The target was a tetratricopeptide repeat protein from an uncultured Campylobacter sp., or possibly one domain of it.

Target sequence: MKKMILALVLLGYAAFGGLGTKIDEIICEAGHADSCASSAASYLKEAERSDNLTPEIDLGKAAEFLGKACAGKHKASCLQLGMMYQEGKGTKQDMAQAAQLYKKSCDGIGGEWTACGLYAEYQIGIEEMQEAALYYEKACRLGDWARLGTTDEKVGDIVNHLCEASESLKSFRPKESAAQRLLRDAARS

Starting binder sequence: MKKLSPEAKAALKKVQKAQKAYQKAVKELVKKGGKNPELKEKVIKAQALFQYHVSRFRFIIRIEAKQ

All structures were predicted, and every binding outcome was computed from their interfaces rather than measured.

## Round 1

The binder replacements p.Lys45His + p.Tyr52Ala + p.Arg62Lys + p.Lys66Asp gave a much poorer predicted binder that could not be placed reliably on the target. All four lay in the binder's second helix. Tyr52 had packed against target Ile124, Tyr136 and Ala165 and hydrogen-bonded to Tyr136, which alanine's lone methyl could not reproduce. Lys45 and Lys66 had formed salt bridges with target Glu127 and Asp157, respectively, and both positive charges were removed. The starting sequence remained the working design.

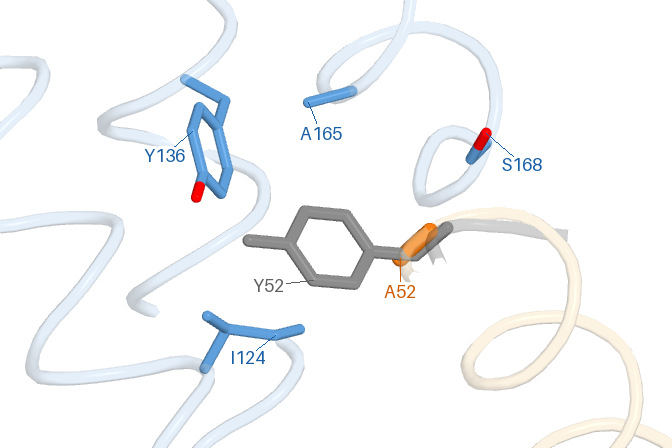
The p.Tyr52Ala replacement, overlaid on the earlier pose near target Ile124, Tyr136 and Ala165, with the old side chain gray, the new one orange and target residues blue. The close-ups each come from a single predicted structure, whose polar contacts are dashed; the text counts only contacts that most of the models share.

## Round 2

With p.Lys45Asp + p.Phe59His + p.Arg62Asn + p.Lys66Arg, computed binding went down sharply and the pose became uncertain. Asp45 put a negative charge where lysine had paired with target Glu127, inviting repulsion. Histidine also offered a smaller, more polar ring than Phe59, which had rested against target Asp157, Ile158 and His161. The set was discarded.

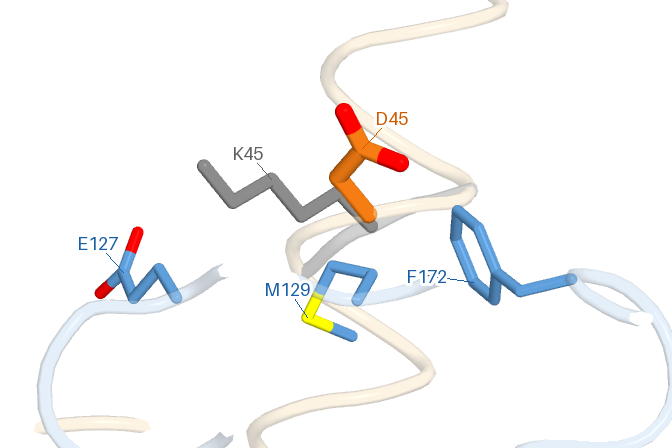
The p.Lys45Asp replacement, overlaid on the earlier pose near target Glu127, Met129 and Phe172.

## Round 3

The combination p.Lys45Gln + p.Ala48Gly + p.Ser55Thr + p.Arg56Glu was predicted to be damaging and was not kept. No dependable pose emerged. Neutral Gln45 could not preserve the salt bridge to target Glu127. Binder Ser55 had hydrogen-bonded to target Glu164 and Arg56 had lain against target His161, so a glutamate at 56 may have suited these acidic surroundings poorly.

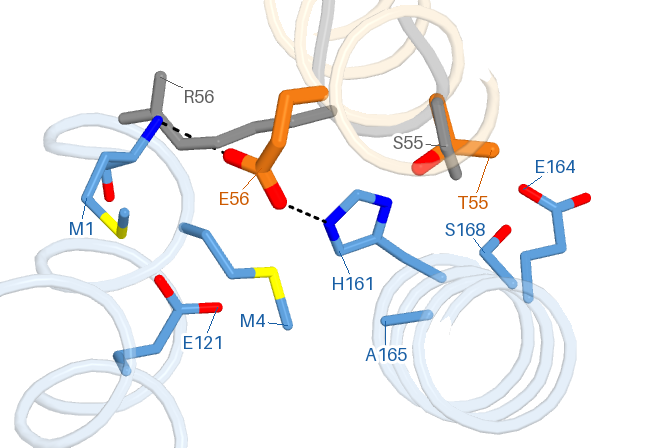
The p.Arg56Glu + p.Ser55Thr replacements with target Glu121, His161 and Glu164.

## Round 4

Introducing p.Glu7Val + p.Ile44Glu + p.Lys45Arg + p.Ala48Gly produced a predicted gain, and this became the working design. Arg45 left lysine's target partners, Glu127 and Met129, to pack on Ser171 and Phe172 and hydrogen-bond to the Ser171 backbone, a role suited to its long, donor-rich side chain. Glu44 touched target Ser171, whereas isoleucine had touched Phe172.

Gly48 only grazed the target, and Val7, in the first helix, made no lasting contact. Binder Tyr52 gained packing on target Leu169, while Leu49 and Ile63 lost theirs on target Ile124 and Asp157. The helix may have settled differently, but no single replacement could be credited.

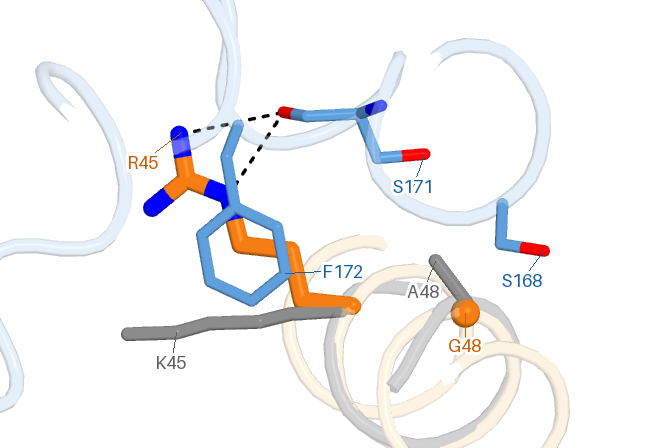
The p.Lys45Arg + p.Ala48Gly replacements near target Ser168, Ser171 and Phe172, with the old binder overlaid on the new pose.

## Round 5

The variant p.Gln51Asn + p.Ser55Ala + p.Arg62Lys + p.Glu64Asp was expected to be a far weaker binder and was dropped. Ala55 gave up serine's hydrogen bond to target Glu164, but Lys62 gained a salt bridge to target Asp157. Position 51 still only brushed target Ser168, and position 64 stayed out of contact. These changes hardly explained so large a loss, although asparagine and aspartate generally support helices less well than the residues they replaced.

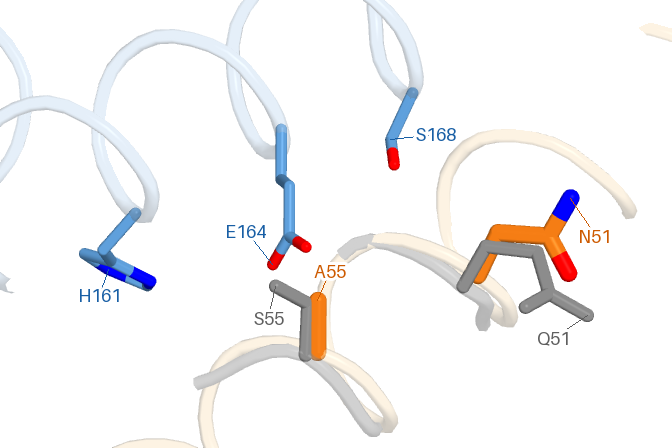
The p.Ser55Ala + p.Gln51Asn replacements with target His161, Glu164 and Ser168.

## Round 6

A large predicted loss followed p.Glu44Tyr + p.Arg45Lys + p.Tyr52Lys, leaving the working design unchanged and the variant's position unresolved. Lys52 brought a flexible, charged chain to the largely nonpolar patch of target Ile124, Tyr136, Ala165 and Leu169. The replacements at 44 and 45 also altered both side chains that had met target Ser171.

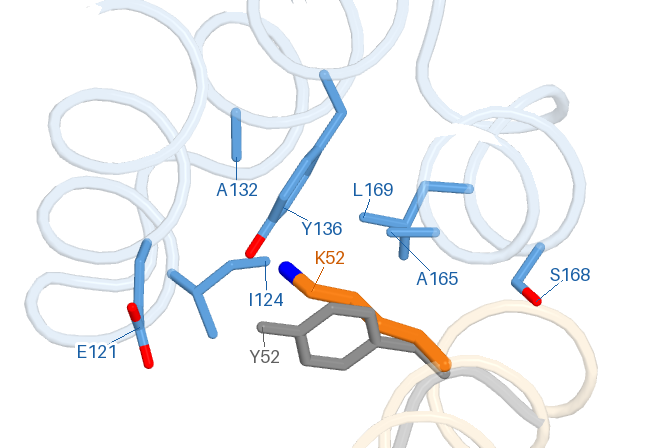
The p.Tyr52Lys replacement, overlaid on the earlier pose near target Ile124, Tyr136, Ala165 and Leu169.

## Round 7

The set p.Glu41Asp + p.Glu44Asp + p.Ser55Val + p.Lys66Ile was predicted to be highly damaging and was rejected. It yielded no trustworthy pose. Lys66 had bridged target Glu153 and Asp157, which nonpolar isoleucine could not do, and Val55 had no hydroxyl to offer target Glu164. The shorter aspartates had less reach toward target Lys175 and Ser171.

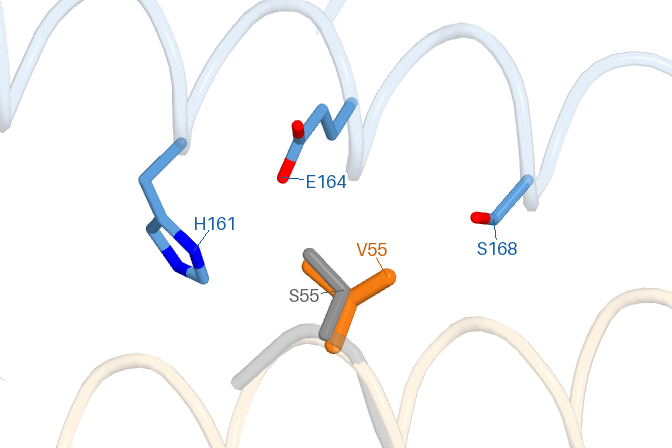
The p.Ser55Val replacement with target His161, Glu164 and Ser168.

## Round 8

Together, p.Ser55Val + p.Arg58Lys + p.Arg62Lys + p.Ile63Met were predicted to be tolerated, with essentially no change, and were not adopted. Val55 packed against target Glu164 in place of the hydrogen bond, Lys62 formed a salt bridge with target Asp157, and Met63 packed on that same aspartate. Lys58 made no steady contact. Binder Arg45, Arg56 and Phe59 lost packing on target Ser171, His161 and Asp157, respectively, perhaps offsetting those additions.

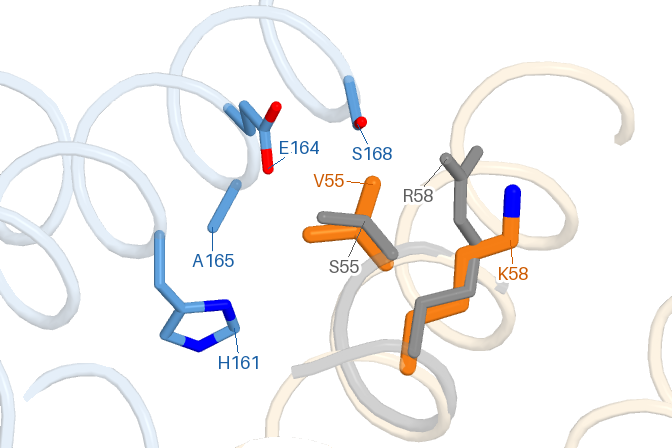
The p.Ser55Val + p.Arg58Lys replacements with target His161, Glu164 and Ser168.

## Round 9

Computed binding fell steeply with p.Arg45Asp + p.Tyr52Ile + p.Ile63Leu, which gave no credible pose and was set aside. Isoleucine kept position 52 hydrophobic but lacked tyrosine's broad ring and its hydrogen bond to target Tyr136. Asp45 could not donate arginine's hydrogen bond to the target Ser171 backbone. Both seemed likelier causes than the change at Ile63, which had scarcely reached the target.

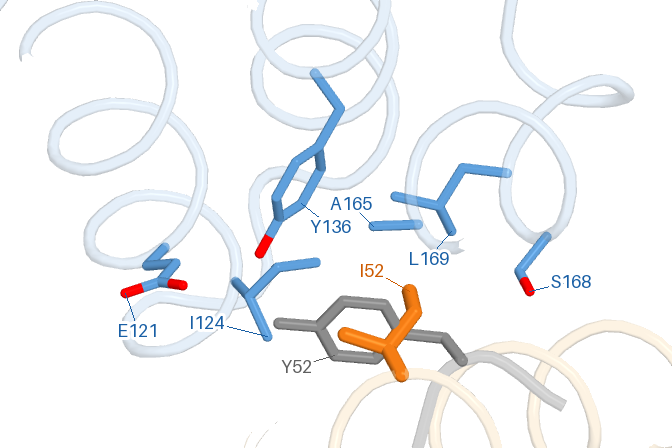
The p.Tyr52Ile replacement with target Ile124, Tyr136, Ala165 and Leu169.

## Round 10

The replacements p.Leu49Ile + p.Tyr52Gln + p.Phe59Leu + p.Lys66Arg made a much poorer predicted binder, with an uncertain placement, and were not retained. Both aromatic rings at the interface were removed at once. Gln52 could still form hydrogen bonds but offered little nonpolar surface, and Leu59 had less area to lay against target Ile158 and His161. Keeping a positive charge at 66 did not rescue the combination.

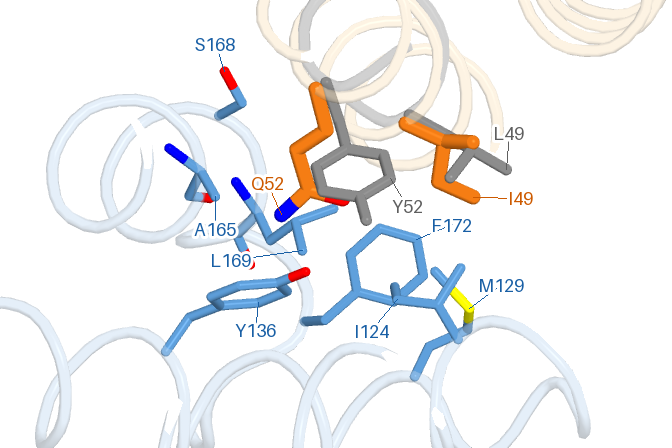
The p.Tyr52Gln + p.Leu49Ile replacements, overlaid on the earlier pose near target Ile124, Met129, Tyr136 and Leu169.

## Round 11

The combination p.Lys31Arg + p.Arg62Lys + p.Ile63Met was predicted to be advantageous and was carried forward. Where Arg62 had only skimmed target Asp157, Lys62 packed against it and formed a salt bridge, adding to the charge pairing already supplied by binder Lys66. Met63 touched the aspartate only lightly, and Arg31, in the first helix, had no steady target partner. The new bridge was a plausible contributor, though it had also appeared in rounds 5 and 8 without a predicted gain.

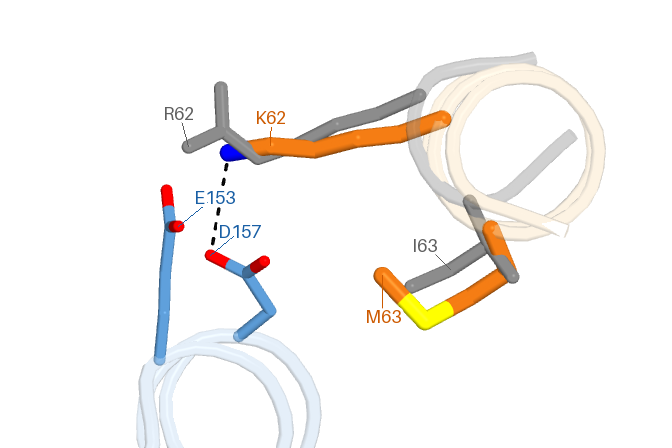
The p.Arg62Lys + p.Ile63Met replacements with target Glu153 and Asp157.

## Round 12

With p.Arg45Lys + p.Gly48Met + p.Leu49Phe + p.Lys66His, the design was expected to be a much weaker binder, and the set was discarded. No reliable pose was found. Gly48 had sat close to target Ser168 and Leu169, and Leu49 against target Met129, so enlarging both may have crowded the interface. His66, shorter and mostly uncharged, was a poor substitute for the lysine bridging target Glu153 and Asp157.

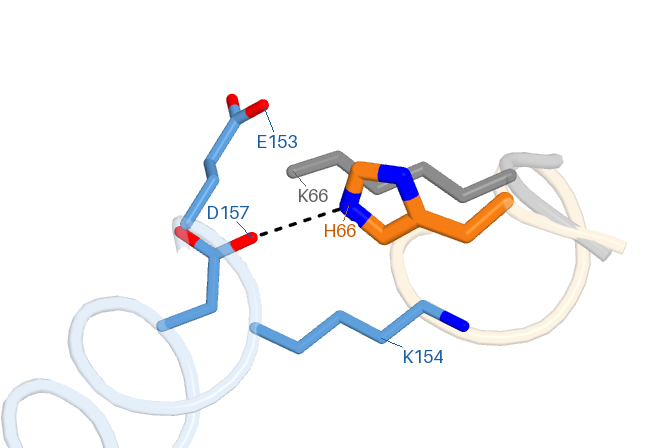
The p.Lys66His replacement with target Glu153, Lys154 and Asp157.

## Round 13

The variant p.Arg45Ile + p.Leu49Gln + p.Tyr52Ile + p.Arg56Ala showed a large predicted loss, had no well-defined pose and was dropped. The isoleucines could not make the side-chain hydrogen bonds to target Ser171 and Tyr136, and Gln49 made the partner of target Met129 polar. Alanine was too short to replace Arg56, which in the working design packed on target His161 and paired with Glu121.

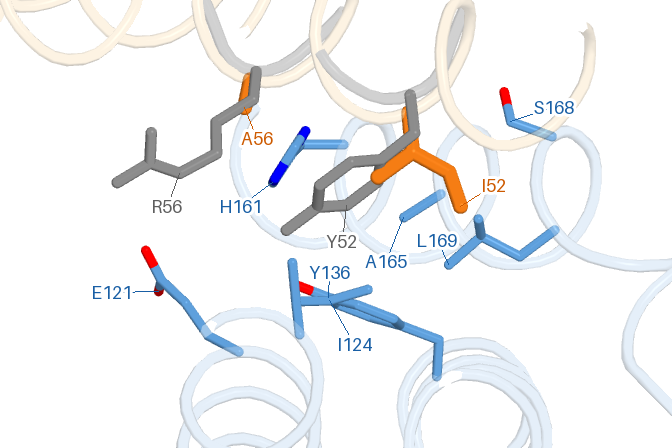
The p.Tyr52Ile + p.Arg56Ala replacements, overlaid on the earlier pose near target Glu121, Ile124, Tyr136 and His161.

## Round 14

Computed binding went up with p.Leu12Gln + p.Gln16Arg + p.Ser55Ala + p.Arg56Met, and all four entered the working design. Ala55 exchanged the hydrogen bond to target Glu164 for packing, while Met56 stayed against target His161 without the salt bridge to Glu121. Binder Lys62 lost its packing on target Asp157, and the first-helix positions 12 and 16 stayed clear of the target.

The contacts did not readily explain the gain. Alanine's preference for helices and methionine's long nonpolar chain may have helped, though Ala55 had also been part of the large predicted loss in round 5.

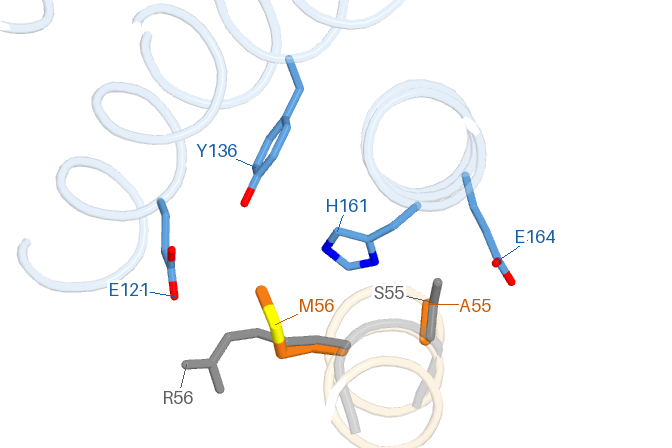
The p.Arg56Met + p.Ser55Ala replacements with target Glu121, His161 and Glu164.

## Round 15

The set p.Tyr52His + p.Ala55Thr + p.Phe59Met was predicted to be severely damaging and was not kept. Its placement was unreliable. His52 retained a ring, but a smaller, more polar one that probably could not span target Ile124, Tyr136, Ala165 and Leu169. Met59 lacked phenylalanine's flat face for target Ile158 and His161, and Thr55 added branching beside target Glu164.

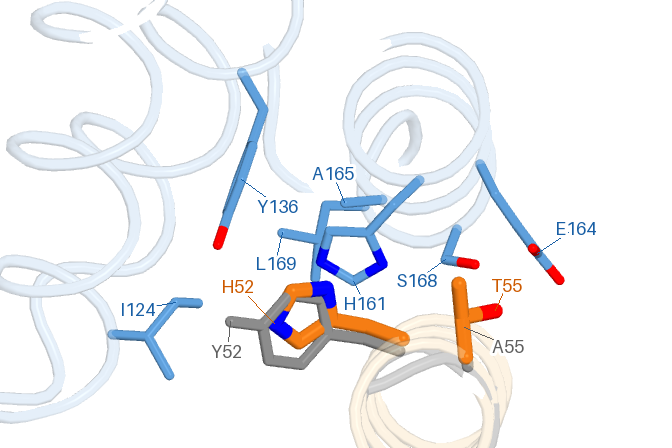
The p.Tyr52His + p.Ala55Thr replacements, overlaid on the earlier pose near target Ile124, Tyr136 and Glu164.

## Round 16

A far poorer predicted binder resulted from p.Glu44Ile + p.Met56Arg + p.Phe59Tyr + p.Lys66Asn, so the working design stood. Asn66 lost both salt bridges, to target Glu153 and Asp157. Ile44 only grazed target Ser171, and binder Arg45 stopped packing on it. Tyr59 kept phenylalanine's contacts and Arg56 regained its bridge to target Glu121, which pointed to the two ends of the interface as the likelier sources of the loss.

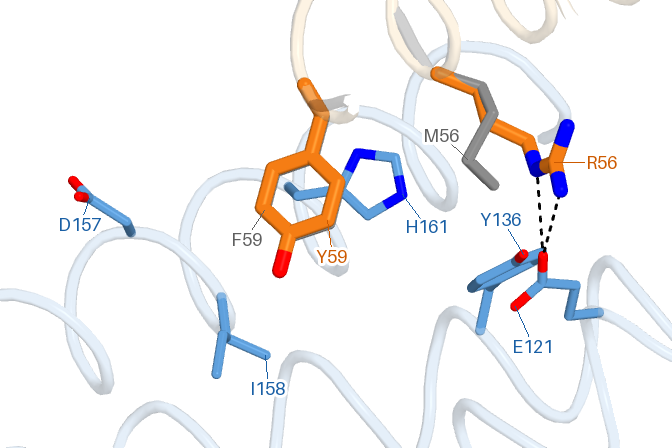
The p.Phe59Tyr + p.Met56Arg replacements with target Glu121, Ile158 and His161.

## Round 17

After p.Leu49Phe + p.Gln51Thr + p.Tyr52Thr, computed binding dropped markedly, the pose was in doubt and the variant was rejected. Thr52 had a hydroxyl, but probably too short a side chain to reach target Tyr136 or cover the surrounding patch. A new ring at 49, where leucine had met target Met129, did not compensate. Gln51 had made only marginal contact with target Ser168.

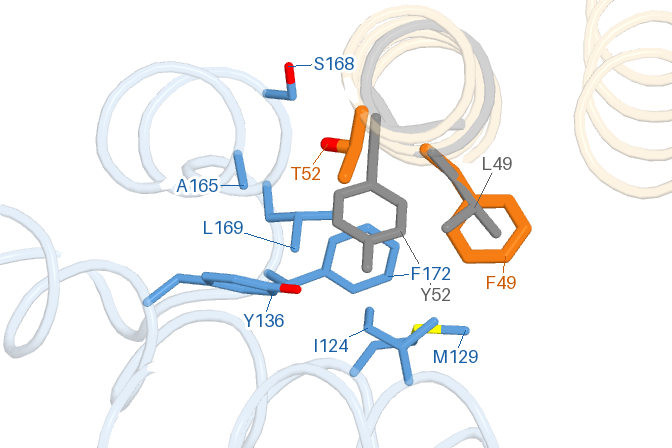
The p.Tyr52Thr + p.Leu49Phe replacements, overlaid on the earlier pose near target Ile124, Met129 and Tyr136.

## Round 18

The replacements p.Tyr52Ile + p.Ala55Gly + p.Lys66Met brought a large predicted loss and were not adopted. The variant could not be positioned with confidence. Ile52 lacked the tyrosine ring and hydroxyl, and Gly55 removed the methyl that had packed on target Glu164, possibly loosening the helix too. Met66 had roughly lysine's length but no charge to pair with target Glu153 and Asp157.

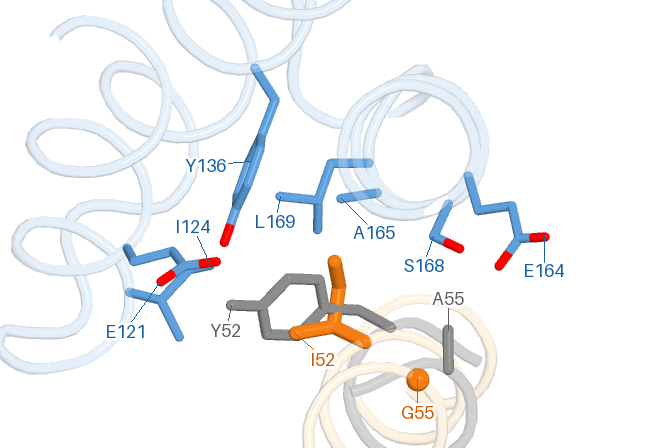
The p.Tyr52Ile + p.Ala55Gly replacements with target Ile124, Tyr136 and Glu164.

## Final design and target preferences

The best design combined the replacements from rounds 4, 11 and 14. It was a far better predicted binder than the start, and its interface was modelled with confidence.

Final binder sequence: MKKLSPVAKAAQKKVRKAQKAYQKAVKELVRKGGKNPELKEKVERAQGLFQYHVAMFRFIIKMEAKQ

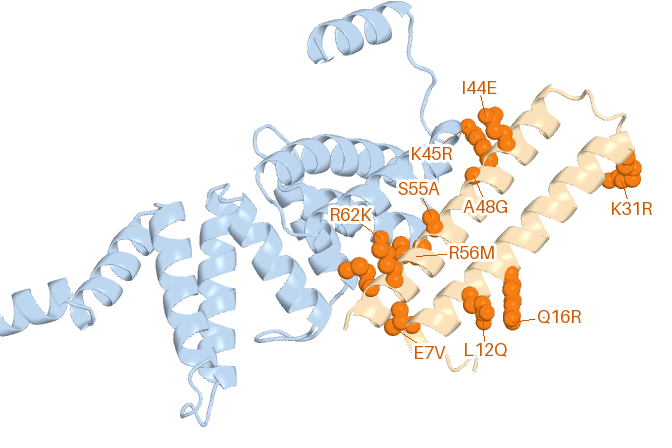
The whole final complex, with the target pale blue, the binder pale orange and side chains that differ from the start shown as orange spheres.

The predictions favored a second helix with a largely nonpolar middle and polar contacts at both ends. In the middle, binder Tyr52 covered target Ile124, Tyr136, Ala165 and Leu169 and hydrogen-bonded to Tyr136, while binder Phe59 packed on target Ile158 and His161. Every variant that replaced either ring showed a large predicted loss, though always alongside other replacements. Around the rings, the favored binder residues were Leu49 against target Met129, a small Gly48, Ala55 against target Glu164 and Met56 against target His161. A hydroxyl at 55 and a charge at 56 appeared dispensable.

At one end, the predictions favored binder Arg45 against target Ser171 and Phe172, hydrogen-bonded to the serine backbone, with Glu44 beside it. Toward the other, they favored positive charges facing the target's acidic residues: Arg58 with Glu164, Lys62 with Asp157, and Lys66 with Glu153 and Asp157. Binder Met63 added packing on target Lys154. They disfavored combinations that removed the aromatic rings, enlarged positions 48 and 49, placed an acid at 45 or replaced Lys66, even with arginine.